# Mutating a minibinder against a bacterial orphan protein

The target is an orphan protein from bacteria, or possibly one domain of it: MEMKDICPCVNLDCPNHGKCENCTSRHLNKGSLNYCAFYTVLPQLQEAVNASPESPAARKLAAMIETRLETYDKLMAKHGLTKQGQALLLKKVAGFSDY

The starting minibinder is: SRRRRMRRLIRKSFAAIRALLRKHGKKVSPEYLDELENQHLAILDTALKSSKSEGADAIIAVMFREALSELKKDLLNQ

Predicted complex (target, then binder):
Amino acid sequence: MEMKDICPCVNLDCPNHGKCENCTSRHLNKGSLNYCAFYTVLPQLQEAVNASPESPAARKLAAMIETRLETYDKLMAKHGLTKQGQALLLKKVAGFSDY
Amino acid sequence: SRRRRMRRLIRKSFAAIRALLRKHGKKVSPEYLDELENQHLAILDTALKSSKSEGADAIIAVMFREALSELKKDLLNQ
């Protein structure tokens, strides 16, 4: 099973789609999270910001999360992807990695 | 410990922010900065309680670096 067959990233136009070493290197150089890394920690981040809903720091972090999710929703719509399909791919990737 | 290292990241970031604000003559309440720092530490502590691995902790650290970089820019533009 090749990674291109199970890559859950919704940016299908990315030249690094399914090429995890290149994807990881690019995001490390930019100082940013790739798609898989973001979903690895999303539940912990959501729990943490929801524990302090009045906190300005929590509100800013929540807004950063929401902006990223909105971007992903637009990319899913662009490529005809579904949340159910991408959730299945994320589960397959979780079986391959130790994020 | 991983928690201790990541808490130190937040403290160092706020030390750098305080130094930059002083250098640029920005008058920001010390109590306000202390409160923001404590808020970030509390959110970090909660996120790390649910952490599944050392790799997940490193990813969480990237998210906080991004948030603190944006905070620094916001404070310097006041």

Every structure and outcome here is a computed prediction, and none rests on a binding measurement.

1. Is binding lost when the binder's Ala16 is mutated to Glu? No, it's predicted to be preserved. Neither residue makes steady contact with the target from this spot on helix 1. Elsewhere, the binder's Ser50 loses its contact with target Gln44, at no apparent cost. The starting design remains the parent sequence.

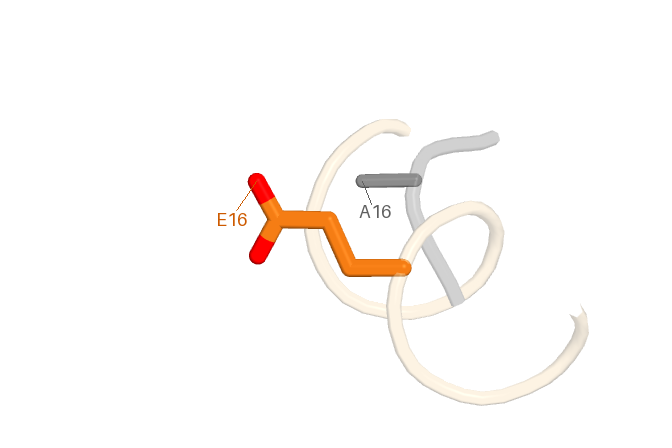
Ala16 to Glu, with no target residue near enough to draw; close-ups show old side chains in gray, new ones in orange and target residues in blue. These views use one predicted model apiece and draw its polar contacts as dashes; the description keeps to bonds found in a majority of the models.

2. Is binding preserved, improved or reduced following Ile60 to Leu and Ala67 to Pro? Sharply reduced, the prediction says, and the complex can no longer be modelled reliably. In the parent's helix 3, Ile60 rests against target Val41, and Ala67 against target Leu61 and Met64. Proline lacks the backbone NH that a helix needs, making it the likelier culprit, but the round doesn't separate the mutations. Both are dropped.

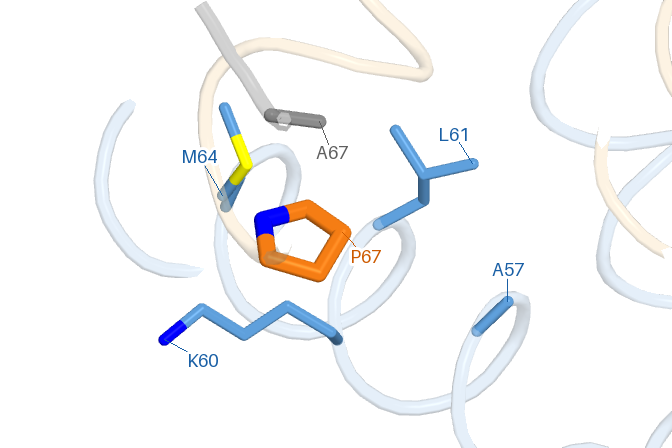
Ala67 to Pro, overlaid on the parent's pose, with target Ala57, Lys60, Leu61 and Met64.

3. Does Glu66 to Trp weaken the interaction between binder and target? Yes, it weakens the modelled interaction. Glu66, on helix 3, forms a salt bridge with target Arg68. Trp gives that up and leans on target Met64, while the binder's Met63 loses touch with that same residue. The new hydrophobic contact seems a poor trade for the charge pair, and Glu66 stays.

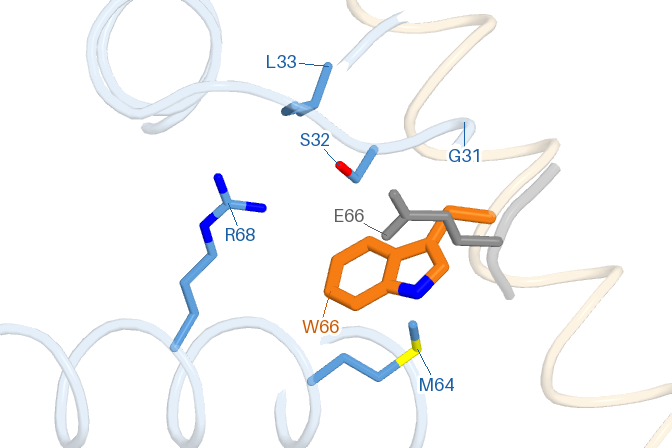
Glu66 to Trp, with target Ser32, Leu33, Met64 and Arg68.

4. Is binding lost with Ile43 to Phe? Yes, predicted binding declines steeply, leaving no trustworthy arrangement of the two proteins. Ile43 reaches from helix 2 into a hydrophobic patch formed by target Ala48, Ala57, Ala58 and Leu61. A rigid aromatic ring may fit that patch poorly. The parent keeps Ile.

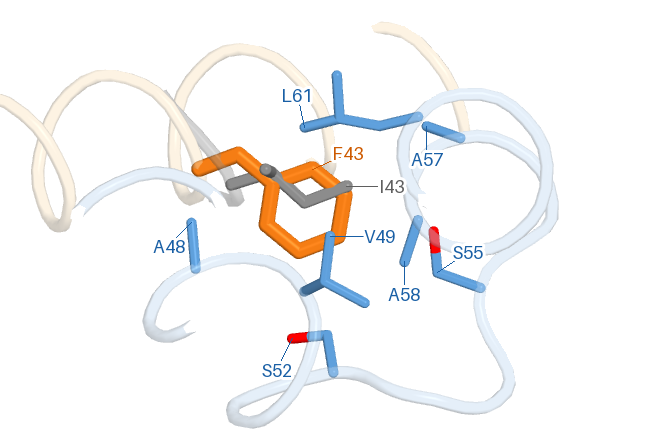
Ile43 to Phe, with target Ala48, Ala57, Ala58 and Leu61.

5. Do Ala56 to Leu and Phe64 to Trp preserve, improve or reduce binding? They preserve it in the model. Both sit on helix 3. Like Ala56, Leu only grazes target Val41, Gln44 and Tyr99, though it also brushes Thr40. Trp lies against target Leu61 as Phe did, and the binder's Glu66 picks up target Ser32. The added bulk brings no clear benefit, so neither mutation is kept.

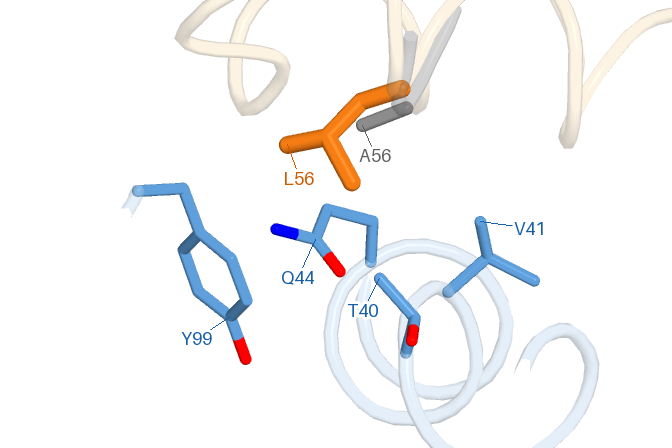
Ala56 to Leu, with target Thr40, Val41, Gln44 and Tyr99.

6. Does pairing Ala67 to Thr with Asp74 to Gln weaken the interaction? Yes, it's predicted to weaken severely, with no dependable docking left. Thr puts a branched, polar side chain where Ala nestles against target Leu61 and Met64. Gln removes the charge behind Asp74's salt bridge to target Lys60. Either helix 3 mutation could be responsible, and both are discarded.

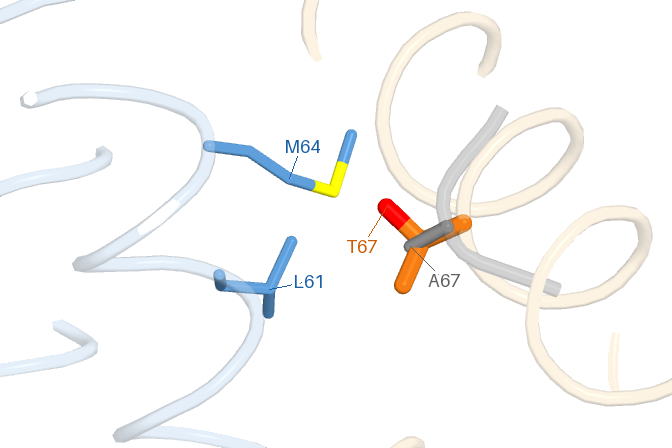
Ala67 to Thr, overlaid on the parent's pose, with target Leu61 and Met64.

7. Is binding lost with Ala56 to Lys and Phe64 to Met? No, it's predicted to strengthen. Where Ala only skimmed the surface, Lys settles against target Thr40 and Val41, plausibly using its long hydrocarbon stem. The binder's new Met64 has only slight contact with target Leu61, less than Phe had. Elsewhere, Glu66 gains target Ser32, while Ile43 loses target Ala48 and Ser50 loses target Gln44. The credit belongs to the pair, and this design becomes the parent sequence.

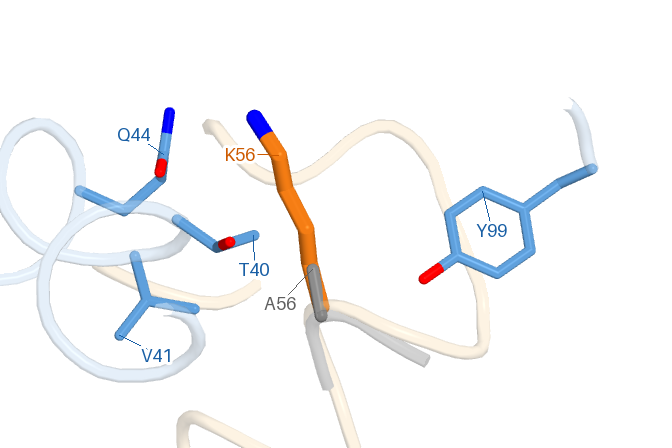
Ala56 to Lys, with target Thr40, Val41, Gln44 and Tyr99.

8. Is binding preserved, improved or reduced following Phe14 to Met? Greatly reduced in the prediction, which yields no credible complex. Phe14, on helix 1, has no steady contact with the target, so the interface doesn't explain this. Its ring may help hold the binder's own helices together. Phe14 is retained.

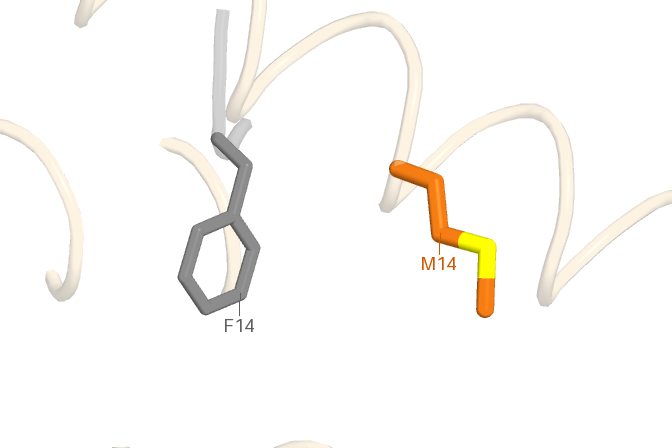
Phe14 to Met, overlaid on the parent's pose, with no target residue near enough to draw.

9. Do Ser50 to Lys and Ile59 to Val weaken the interaction? Yes, the computed interaction is far weaker, and the binder shifts position. On helix 2, Lys50 only skims target Gln44 and Glu47, as Ser did. On helix 3, the shorter Val59 keeps Ile's contacts with target Leu33, Ala37 and Val41 but loses Thr40. The binder's Gln39 also loses its hydrogen bond to target Ser55 and its contact with Pro56, and Glu70 leaves target Met64. An underfilled site at position 59 is one possible cause, though Lys50 may contribute. Neither mutation is kept.

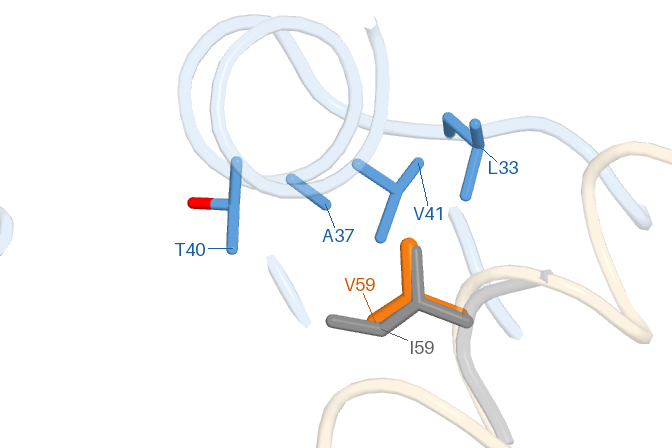
Ile59 to Val, with target Leu33, Ala37, Thr40 and Val41.

10. Is binding lost with Asp74 to Glu? No, it's expected to hold. Glu is one carbon longer but forms the same salt bridge with target Lys60, suggesting that either acid can serve here. With no clear gain, the parent keeps Asp.

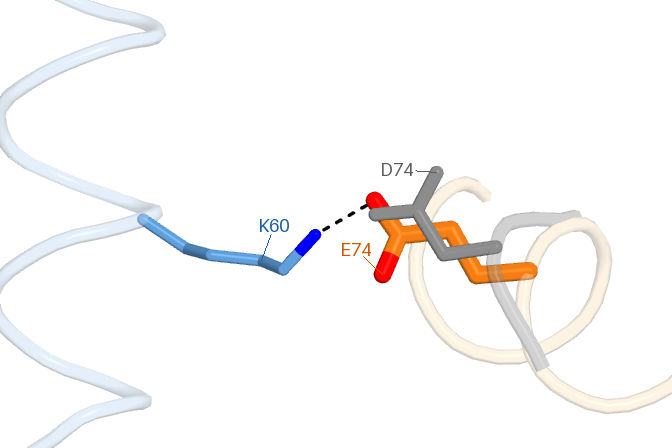
Asp74 to Glu, with target Lys60.

11. Is binding preserved, improved or reduced following Ile59 to Met? Improved, according to the model. Met touches the same target residues as Ile: Leu33, Ala37, Thr40 and Val41. The contacts alone therefore don't explain the gain, though a longer, more flexible side chain may mold better to this largely hydrophobic surface. Met59 joins the parent sequence.

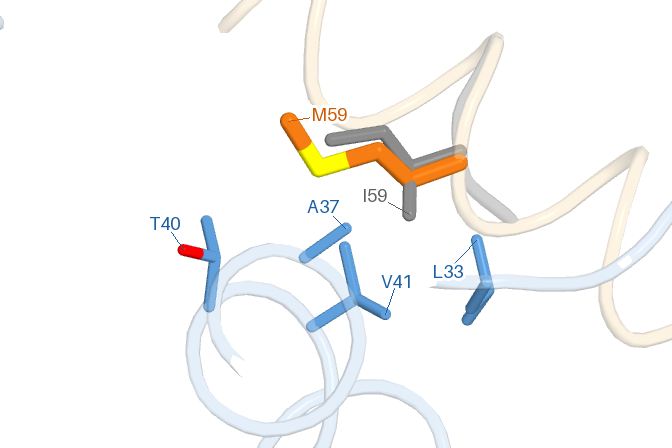
Ile59 to Met, with target Leu33, Ala37, Thr40 and Val41.

12. Do Ile43 to Leu and Ser50 to Met weaken the interaction? Yes, the predicted interaction weakens. Leu keeps Ile's contacts with target Ala57 and Ala58 and adds Ala48, while the binder's Ile60 gains target Gln44. Met50 lies against target Glu47 but cannot replace the hydrogen bond that Ser makes to it in this parent. That loss, or Leu's different shape, may outweigh the extra contact. Both mutations are dropped.

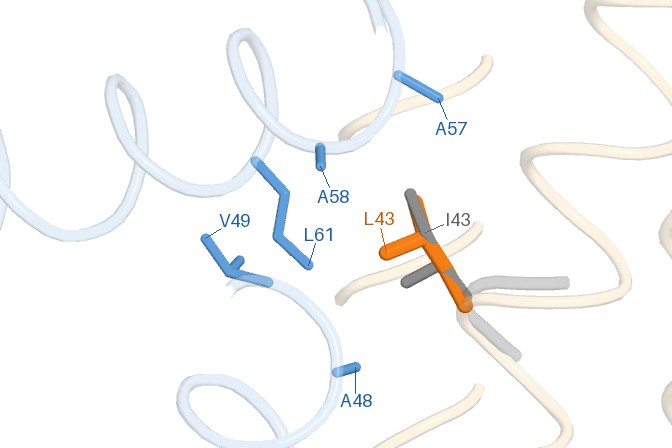
Ile43 to Leu, with target Ala48, Ala57, Ala58 and Leu61.

13. Is binding lost when Ile43 to Phe is tried on the current parent? Yes, modelled binding declines, though less steeply than in round 4. The ring keeps target Ala57 and Ala58 and adds Ala48, Val49 and Leu61. The binder's Leu36, Ile60 and Glu66 gain target Pro56, Leu45 and Met64, respectively. However, Gln39 loses its contact and backbone hydrogen bond with target Ala57, and Glu66 leaves target Ser32. The ring seems to make room at its neighbors' expense, so Ile43 stays.

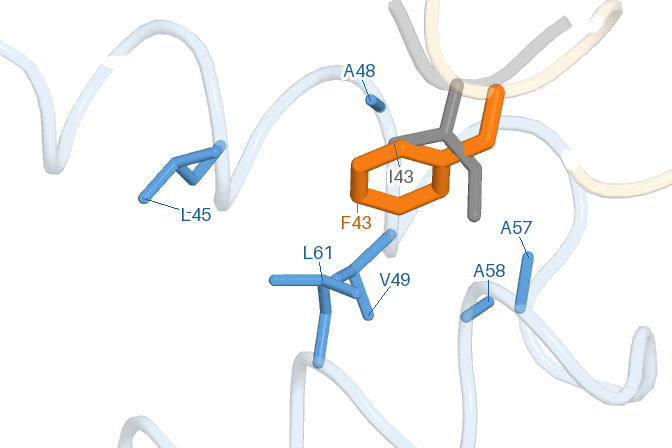
Ile43 to Phe, with target Ala48, Val49, Ala57, Ala58 and Leu61.

14. Does Leu44 to Gly preserve, improve or reduce binding? Predicted binding is preserved. Glycine tends to destabilize helices, but it appears tolerated at this helix 2 position, where neither residue steadily touches the target. The binder's Thr46 gains target Glu47, while Met63 loses target Leu61 and Glu66 loses a hydrogen bond to the backbone of target Leu33. The parent is unchanged.

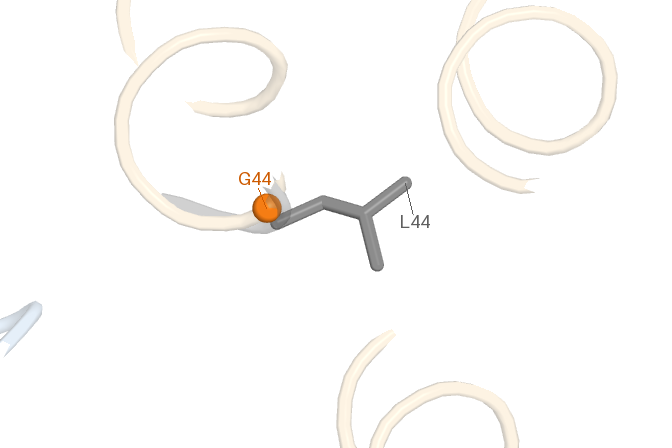
Leu44 to Gly, with no target residue near enough to draw.

15. Does Gly55 to Met weaken the interaction? No, the computed interaction is essentially unaffected. Although this helix 3 position adjoins the binder's Lys56, neither Gly nor Met makes lasting contact with the target. The mutation isn't carried forward.

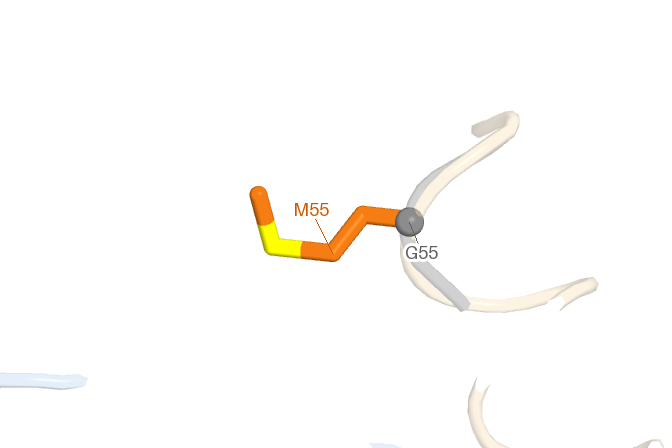
Gly55 to Met, with no target residue near enough to draw.

16. Is binding lost when Ala16 to Glu is tried on the current parent? No, it's again predicted to be preserved. As in round 1, position 16 stays clear of the target, which probably explains why the added charge matters so little. Ala16 remains.

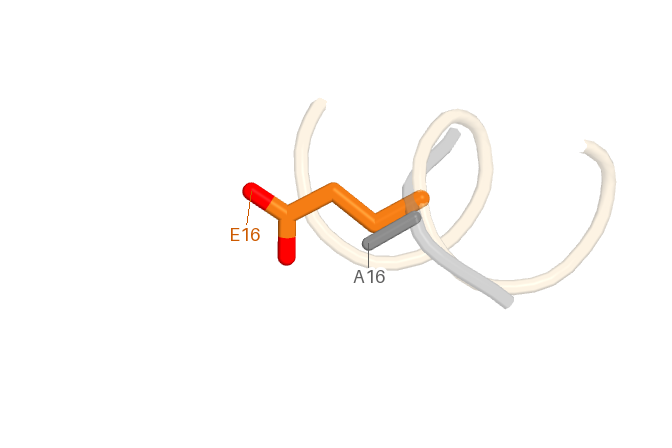
Ala16 to Glu, with no target residue near enough to draw.

The best design carries Ala56 to Lys, Ile59 to Met and Phe64 to Met. It has a confidently modelled interface and is predicted to bind far better than the starting design: SRRRRMRRLIRKSFAAIRALLRKHGKKVSPEYLDELENQHLAILDTALKSSKSEGKDAMIAVMMREALSELKKDLLNQ

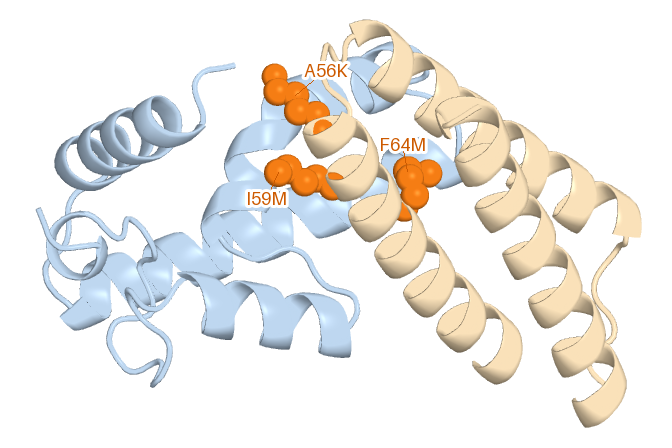
The final complex, with the target in pale blue, the binder in pale orange and the side chains that differ from the start as orange spheres.

So what does this target want from a binder? The predictions favor a hydrophobic face on helix 3, with flexible Met59 against target Leu33, Ala37, Thr40 and Val41. The binder's Ile60, Val62 and Met63 extend that face, and small Ala67 fits against target Met64. Lys56 covers target Thr40 and Val41, though its benefit is seen only together with Met at binder position 64. On helix 2, the models favor Ile43 against target Ala57 and Ala58.

Polar partners complete the predicted interface. Glu66 pairs with target Arg68, and either Asp or Glu at position 74 pairs with target Lys60. Gln39 hydrogen-bonds to target Ser55 and the Ala57 backbone, and Ser50 to target Glu47.

The predictions argue against Phe at binder position 43, Trp at 66, and Met in place of Phe14, even though that residue lies outside the interface. Pro or Thr at 67, Gln at 74, Val at 59, Leu at 43 or 60, and Lys or Met at 50 deserve caution, but each fares poorly only as half of a pair. Positions 16, 44 and 55 tolerate the mutations tried, with no predicted gain.